# Shaping a minibinder for a Glutamicibacter response regulator

Our target is a response regulator from Glutamicibacter, or possibly one domain of it: MNIDSPVTVLLVDDDSLIRAGLGAILGSDQCICIVGEAENGHRAIELSQRLDPAVILMDIRMPQLDGLSAMESILDQKPDAKVMILTTFGDESYIDRALSGGAAGFMLKSSGPDELISAVLAVAEGAAALSPRIAQRVIERCGISIPLGNPTRKRWSGS

We start from this 64-residue minibinder: QRRFTRTQKRDLWLWMFFYQFFDEYPIYSGGSPFKKRMRRKREESKRRIEEMIREFREAQRRRR

Computed backbone of the complex, before any changes:
């Protein structure tokens, strides 16, 4: 990483204490610069356009407009935006929606701070970043999405 | 130059996780004494996070 051109991050979380803590952790790395903060999905959409950050780090559960809805709006307006989801609990429906919606990464807060920093830097360079448990879910979906006939298992038993 | 040690980052991360865990996870539906203990742990987590962030910000200011 080159500190002359740090990765710019927009930090989105409705809890000001968590947002401050994430900012301290991410800002401790010389390759990362927090360029903005948002407390809800509506502000995240607005600031993503104004700041054009390299990475948007987005919590899911926020009042008014949740992080997945915000991500979908951001990507609809800027399809090459890089949104990383960071959440305490990874419900399968959240994982599925984030991946289908084009998230650049999906990380669990149980992964650790060094892992978060590495993921942000990797996403900025165009890689996907997934916590191991989320990666396992992606692997399972690839097996499910290969034609197993599950959605139409009674498709034609009779002709 | 590191601004947080590896241990300090992990400690802050752990307290942030516990703080959110005590607020979000529904399995703590036990009786009143259990709820009181969980609230005390959440308040302790909040205090420790605030303290660590303050220390980080003071360290950042001294380097400028």
């Amino acid at each position: 990483m080159n500190i002359d051109s740090p990765v710019t991050v927009l930090l989105v979380d409705d809890d000001s204490l968590i947002r401050a803590g994430l900012g301290a952790i991410l800002g401790s790395d010389q390759c990362i610069c927090i360029v903005g903060e948002a407390e809800n999905g509506h502000r995240a959409i607005e600031l993503s356009q104004r700041l054009d950050p390299a990475v948007i780090l987005m919590d899911i559960r926020m009042p008014q407009l949740d992080g997945l809805s915000a991500m979908e709006s951001i990507l609809d307006q800027k399809p090459d935006a890089k949104v990383m989801i960071l959440t305490t609990f990874g419900d399968e429906s959240y994982i599925d929606r984030a991946l289908s919606g084009g998230a650049a990464g999906f990380m669990l807060k149980s992964s650790g701070p060094d892992e978060l920093i590495s993921a942000v830097l990797a996403v900025a360079e165009g890689a996907a970043a997934l916590s191991p448990r989320i990666a396992q879910r992606v692997i399972e979906r690839c097996g499910i999405s290969i034609p197993l006939g599950n959605p139409t298992r009674k498709r034609w038993s009779g002709s | 130059q590191r601004r947080f040690t590896r241990t300090q980052k992990r400690d802050l991360w752990l307290w942030m996780f516990f703080y959110q865990f005590f607020d979000e996870y529904p399995i703590y539906s036990g009786g009143s004494p259990f709820k009181k203990r969980m609230r005390r742990k959440r308040e302790e987590s909040k205090r420790r996070i605030e303290e660590m962030i303050r220390e980080f910000r003071e360290a950042q200011r001294r380097r400028r």

Let's look at the site. The target offers a largely nonpolar helical face running from Leu17 to Ser28, with Asp15 just before it. Nearby lie its Thr88 and Phe89, and a stretch from Lys109 to Leu116 that includes the acidic Asp114. The binder lays its first helix across this surface, supported by its second helix and an N-terminal loop.

Every structure here is predicted, and every verdict on binding comes from computing on those structures, with nothing measured. Each design is made from, and compared with, the best so far, which we'll call the working design.

## 1. D23K, F56Y and R63A

On the binder, Phe56 rests against the target's Ala24 and Ser28, while Asp23 and Arg63 have no lasting partners. With these three substitutions the modelled interface improves, and this becomes our working design.

Lys23 forms a salt bridge with target Asp15. Tyr56 keeps the old packing and adds a hydrogen bond to the backbone of target Ser28, while Ala63 stays clear. Either new interaction could explain the gain.

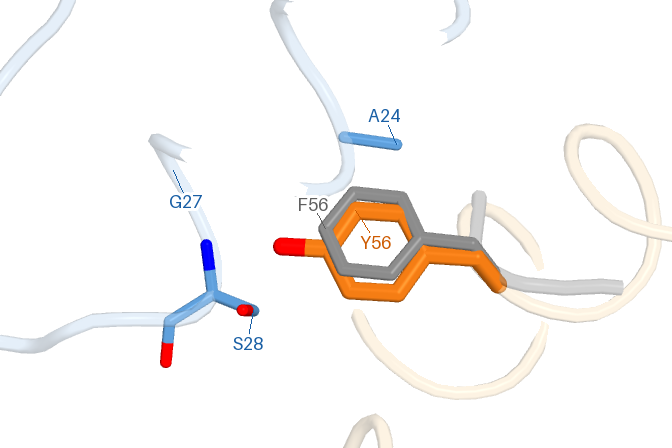
F56Y beside target Ala24, Gly27 and Ser28, with the old side chain gray, the new one orange and target residues blue. The close-ups each come from a single predicted structure, whose polar contacts are dashed; the text counts only contacts that most of the models share.

## 2. Y19F and Q20R

Binder Tyr19 hydrogen-bonds to target Asp15 and lies against Leu17 and Ile18. Its neighbor Gln20 touches target Ile18 and hydrogen-bonds to Lys109. Replacing the pair is predicted to diminish binding.

Phe19 retains the packing but has no hydroxyl to offer. Arg20 makes salt bridges with the target's Asp13, Asp14 and Asp59, yet brings its positive charge close to Lys109. That repulsion, or the lost hydrogen bonds, may outweigh the bridges.

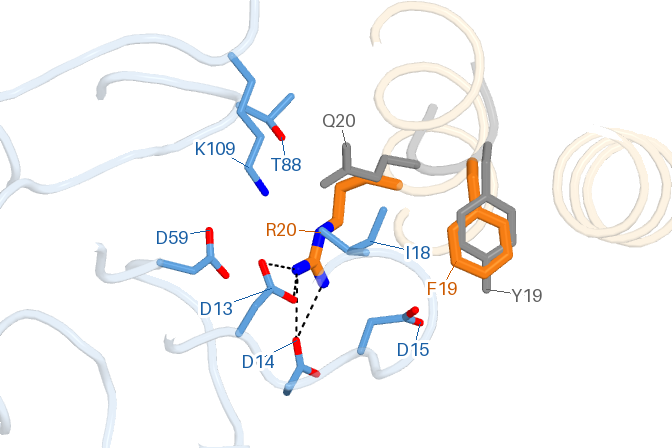
Q20R and Y19F among target Asp13, Asp14, Asp15, Asp59 and Lys109.

## 3. R6L, M16V and F17K

Here binder Arg6 pairs with target Asp114, Met16 covers target Ile18, Gly21 and Leu22, and Phe17 grazes target Thr88. The combination is computed to be unfavorable.

Leu6 cannot keep the salt bridge, Val16 falls short of target Leu22, and Lys17 only brushes target Lys109 and Ser110. Any of the three could be responsible.

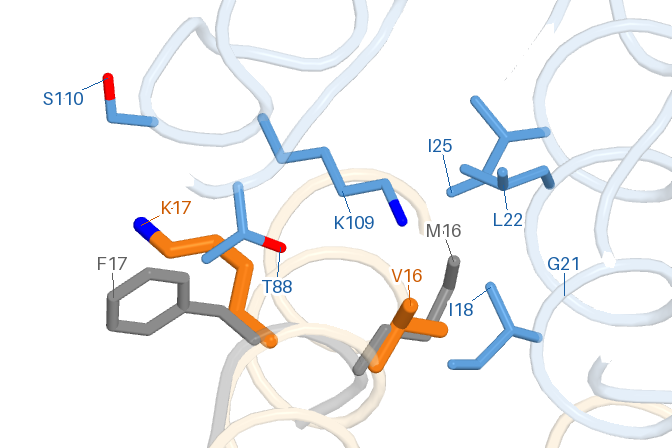
M16V and F17K with target Ile18, Gly21, Leu22, Thr88 and Lys109.

## 4. F4T and K46L

The binder's loop residue Phe4 lies on target Ala24, Ile25 and Ser28, and its second-helix Lys46 leans on target Leu17. The modelled interface deteriorates sharply.

The binder can no longer be placed reliably, so we have no new contacts to read. Perhaps threonine is too small and polar to cover that patch, but we cannot separate its effect from that of K46L.

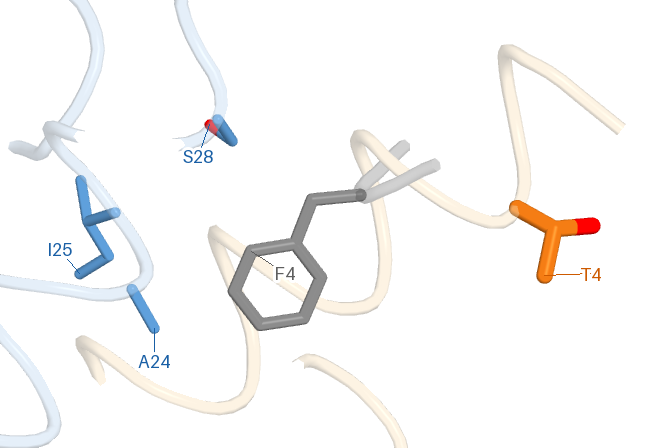
F4T, with the variant laid onto the earlier design's pose, near target Ala24, Ile25 and Ser28.

## 5. M16V

Now take M16V alone, at the binder position that spans target Ile18, Gly21 and Leu22. This design is expected to be a weaker binder.

Val16 reaches only target Ile18, although binder Trp13 picks up the contact with Leu22. The likely lesson is about reach: long, flexible methionine follows this surface better than short, branched valine, which is also less comfortable in a helix.

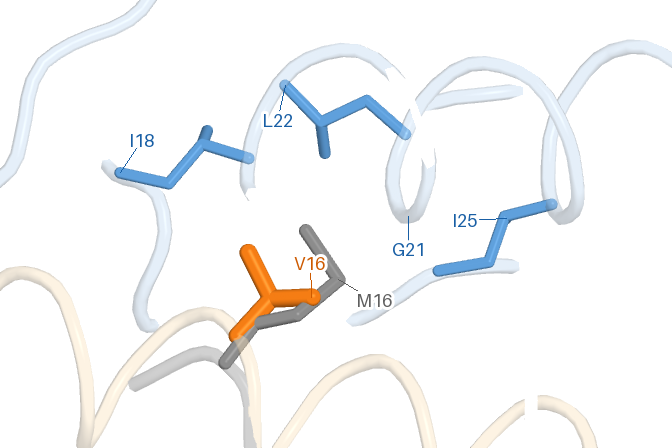
M16V against target Ile18, Gly21, Leu22 and Ile25.

## 6. I27R

Ile27, on the binder's first helix, has no regular contact with the target. Predicted binding stays about the same, and we keep the working design. Arg27 finds no partner either, which is presumably why the added charge matters so little.

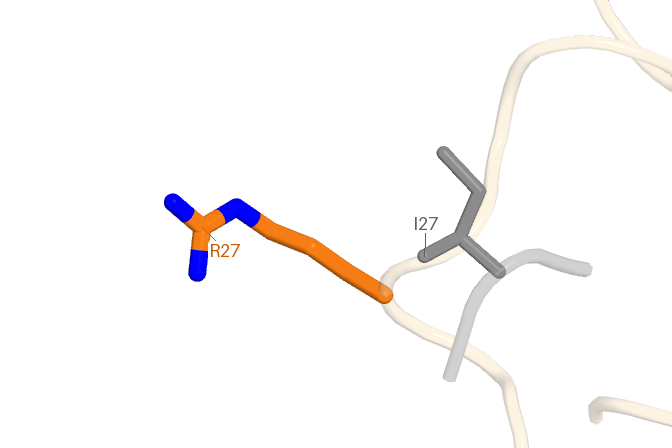
I27R, with the old binder laid onto the new pose and no target residue close enough to draw.

## 7. K9A

Binder Lys9 sits against target Pro113 and forms a salt bridge with Asp114. What happens when we trim it? The modelled interface holds roughly level, and the substitution is not carried forward.

Ala9 still touches target Pro113, but the bridge is gone. That charge pair seems dispensable, possibly because binder Arg6 also engages the same aspartate.

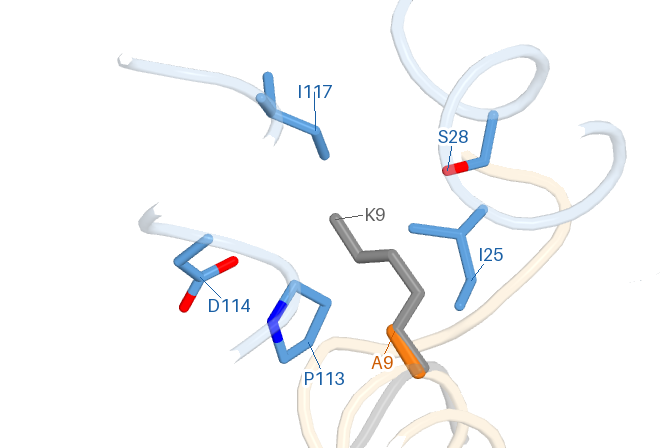
K9A near target Ile25, Pro113, Asp114 and Ile117.

## 8. Y19K, Q20D and E50Y

We return to binder Tyr19 and Gln20, hydrogen-bonded to target Asp15 and Lys109 respectively, and add Glu50, which skims target Leu17. Together, these substitutions are computed to be highly unfavorable.

No trustworthy bound arrangement emerges. On paper, both new charges complement the target, but that is apparently not enough. Losing the aromatic packing of Tyr19 is one plausible cause.

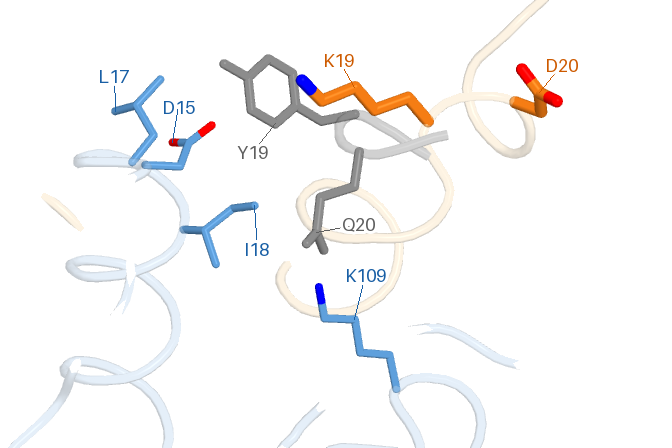
Y19K and Q20D with target Asp15, Leu17, Ile18 and Lys109.

## 9. W13Y and Q20S

Binder Trp13 nestles among target Ile25, Lys109, Gly112, Pro113 and Leu116, hydrogen-bonding to the Lys109 backbone. Binder Gln20 bonds to that same lysine. The pair is predicted to boost binding, so both substitutions join the working design.

Tyr13 occupies the same pocket and also touches target Ser111, while Ser20 settles against target Thr88. The old hydrogen bonds are absent from this model, as is the salt bridge from binder Lys9. Smaller side chains may simply fit better here, though we cannot credit either one alone.

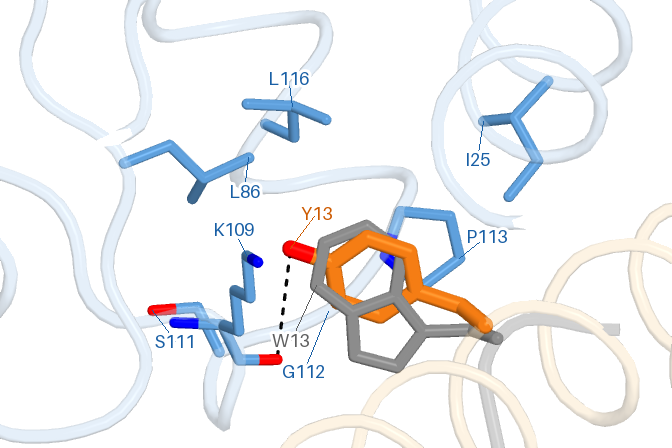
W13Y among target Ile25, Lys109, Ser111, Pro113 and Leu116.

## 10. M16D and I53F

Binder Met16 still covers target Ile18, Gly21 and Leu22, and binder Ile53 meets target Ala20. This time we get a design expected to be a far weaker binder.

Its position on the target is uncertain. Burying a short, charged aspartate against nonpolar residues would be costly, which fits the earlier preference for methionine over valine. The bulkier Phe53 might contribute too.

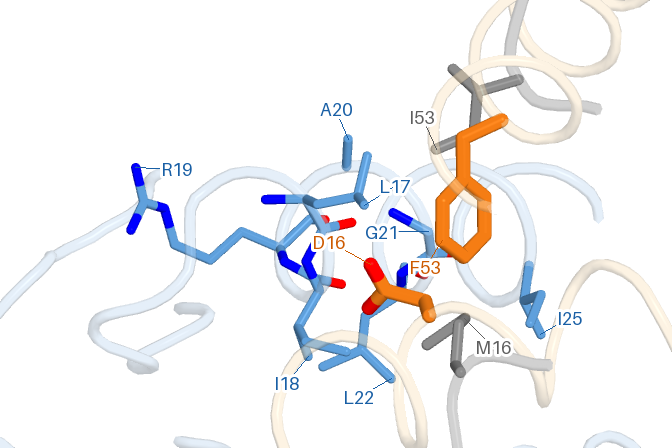
M16D and I53F, with the variant laid onto the earlier design's pose, near target Ile18, Ala20, Gly21 and Leu22.

## 11. F21L and K23I

The binder's Phe21 lies against target Phe89, and its Lys23 pairs with target Asp15. Changing both is predicted to diminish binding greatly.

Leu21 still reaches target Phe89 and adds Thr88, but binder Glu24 loses its own contact with that ring. Ile23 presents a hydrocarbon to target Asp15. Leaving that acid without its countercharge is a likely cost, and the missing aromatic ring may be another.

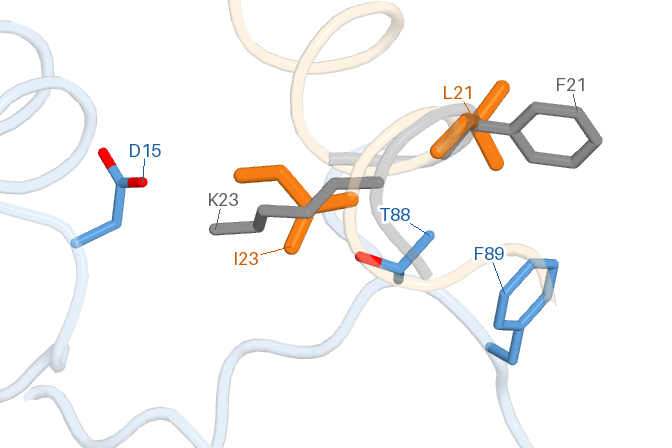
F21L and K23I with target Asp15, Thr88 and Phe89.

## 12. K9F, L12G and I49L

Binder Lys9, Leu12 and Ile49 touch target Pro113, Ile25 and Leu17, respectively. With all three replaced, the modelled interface deteriorates.

Phe9 spreads over target Ile25, Pro113 and Ile117, and Leu49 keeps the old contact. However, Gly12 has no side chain to pack, and binder Phe4 loses its hold on the target. Glycine may loosen the helix, or the new ring may displace the loop.

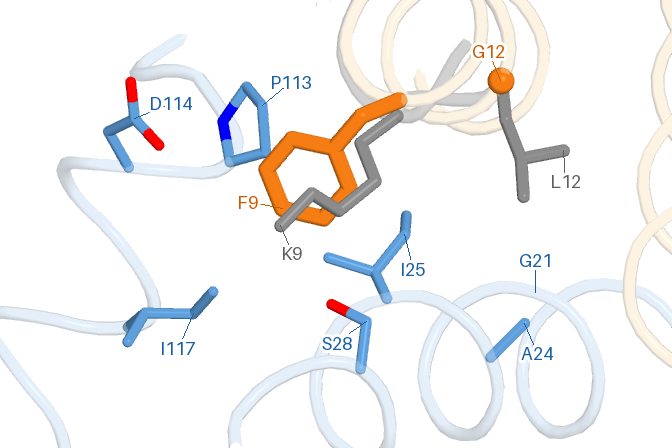
K9F and L12G near target Ala24, Ile25, Pro113 and Ile117.

## 13. F17L, Y25N and Y56R

Three binder aromatics change together: Phe17, now on target Lys109 and Ser110; Tyr25, just reaching target Phe89; and Tyr56, on target Ala24. The result is computed to be strongly unfavorable.

Leu17 keeps the same partners, but Asn25 and Arg56 make no consistent contact, and binder Tyr13 slips away from target Leu116. Several small packing losses may be adding up.

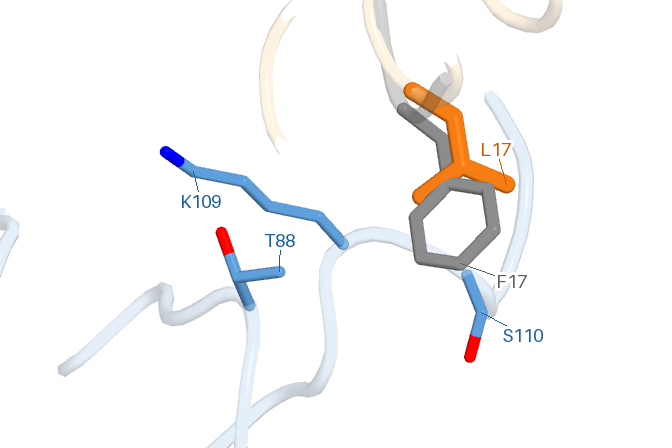
F17L beside target Thr88, Lys109 and Ser110.

## 14. E24M

Binder Glu24 lies against target Thr88 and Phe89 and hydrogen-bonds to the threonine, while sitting near the like charge of target Asp59. Methionine here is predicted to diminish binding.

Met24 preserves the packing and removes the charge, but loses the hydrogen bond. We can infer that glutamate's polar interaction is worth more than the repulsion costs.

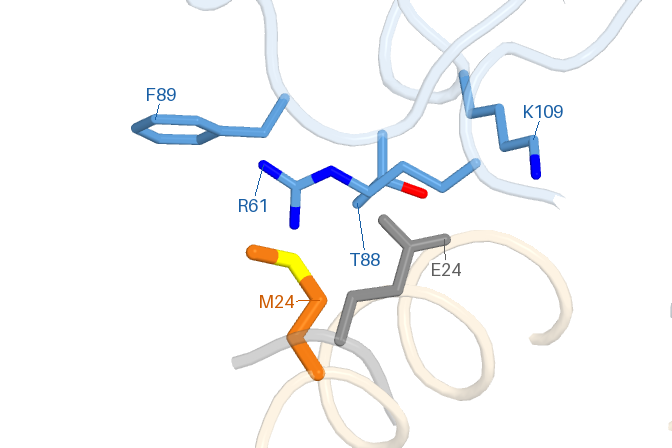
E24M with target Arg61, Thr88, Phe89 and Lys109.

## 15. Y56L

Next comes binder Tyr56 alone, resting on target Ala24. The substitution is computed to be roughly neutral, so tyrosine stays.

Leu56 has no persistent contact with the target. This suggests that losing the same contact was not, by itself, behind the large drop in design 13.

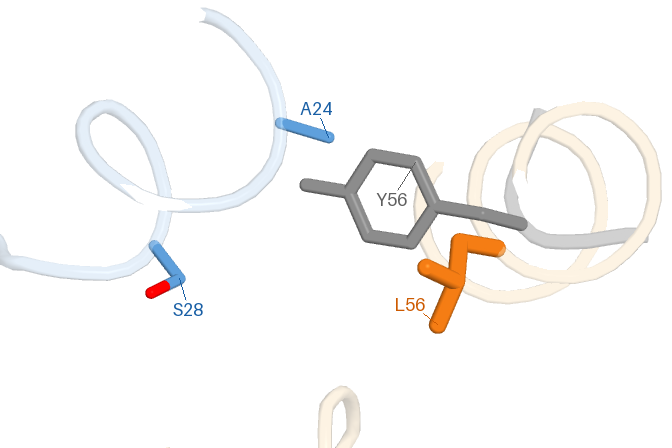
Y56L near target Ala24 and Ser28.

## 16. F4M

Back in the binder's loop, Phe4 covers target Ala24, Ile25 and Ser28. With methionine there, the design is expected to be a stronger binder, and it becomes the working design.

Met4 holds target Ala24 and Ile25 but gives up Ser28. Elsewhere, binder Lys9, Tyr19 and Tyr28 gain contacts with target Ile25, Leu17 and Phe89, respectively, while binder Ser20 leaves target Thr88. A flexible nonpolar side chain may let the whole helix settle better.

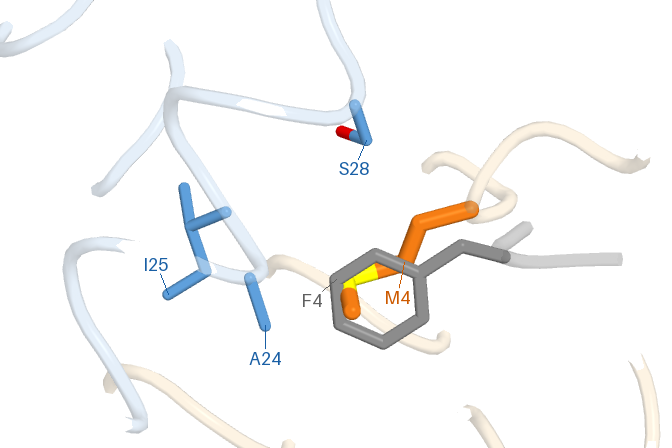
F4M against target Ala24, Ile25 and Ser28.

## 17. R6Q and Y13F

Binder Arg6 bridges to target Asp114, and in the current model binder Tyr13 hydrogen-bonds from its pocket to the backbone of target Lys109. The modelled interface is essentially unchanged in quality, and neither substitution is kept.

Gln6 makes only glancing contact with the aspartate, while Phe13 fills the pocket without the hydrogen bond. The ring therefore seems to matter more than its hydroxyl.

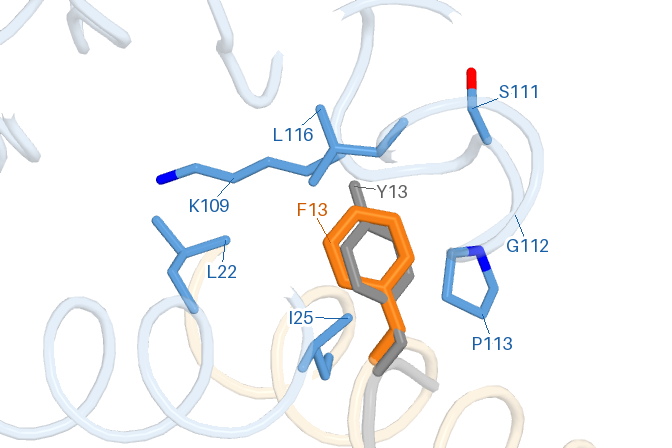
Y13F among target Ile25, Lys109, Ser111, Pro113 and Leu116.

## 18. Y13R and Y28L

Binder Tyr13 sits in that pocket, while binder Tyr28 touches target Phe89 and hydrogen-bonds to Asp91. Replacing both makes the modelled interface deteriorate severely.

Arg13 hydrogen-bonds to the backbones of target Lys109 and Ser111 but misses Leu116, and Leu28 loses touch with the target. A charge in a largely nonpolar pocket is probably costly, though the lost Tyr28 contacts could matter as well.

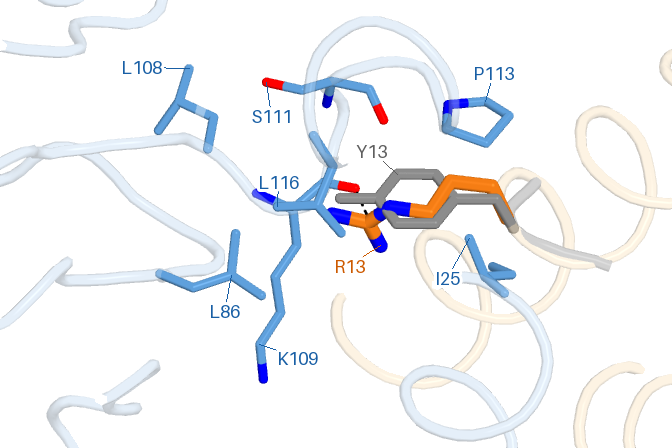
Y13R among target Ile25, Leu86, Lys109, Ser111 and Leu116.

## What this target wants

The best overall is design 16, which carries F4M, W13Y, Q20S, D23K, F56Y and R63A and is expected to be a far stronger binder than our starting point.

Here is its sequence: QRRMTRTQKRDLYLWMFFYSFFKEYPIYSGGSPFKKRMRRKREESKRRIEEMIREYREAQRRAR

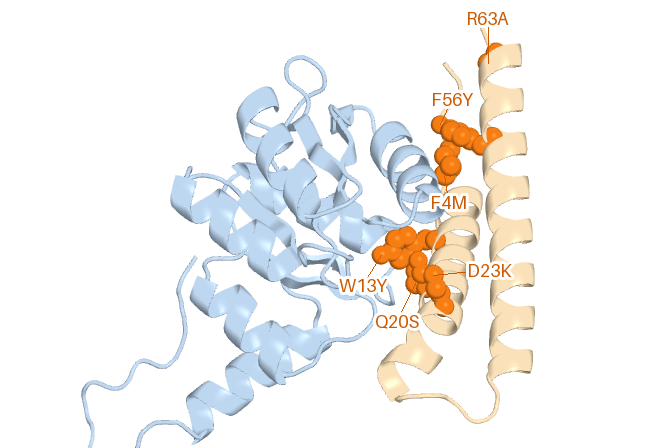
The whole final complex, with the target pale blue, the binder pale orange and side chains that differ from the start as orange spheres.

The predictions favor an interface carried by the binder's first helix. At its center, they favor an uncharged aromatic at position 13, between target Ile25 and Pro113, and a long nonpolar side chain at 16, over target Ile18, Gly21 and Leu22. Single substitutions support methionine at both 16 and loop position 4, and glutamate at 24 for its hydrogen bond to target Thr88.

Less directly, the combined substitutions favor binder Tyr19 and Lys23 around target Asp15, a small neutral residue at 20, leucine at 12, and aromatics at 21 and 28 beside target Phe89. Binder position 27, the packing at 56 and either salt bridge to target Asp114 look more forgiving.

What the predictions suggest avoiding is charge at binder positions 13, 16 or 20, short side chains at 4, 12 or 16, and nonpolar replacements for the polar partners at 23 and 24.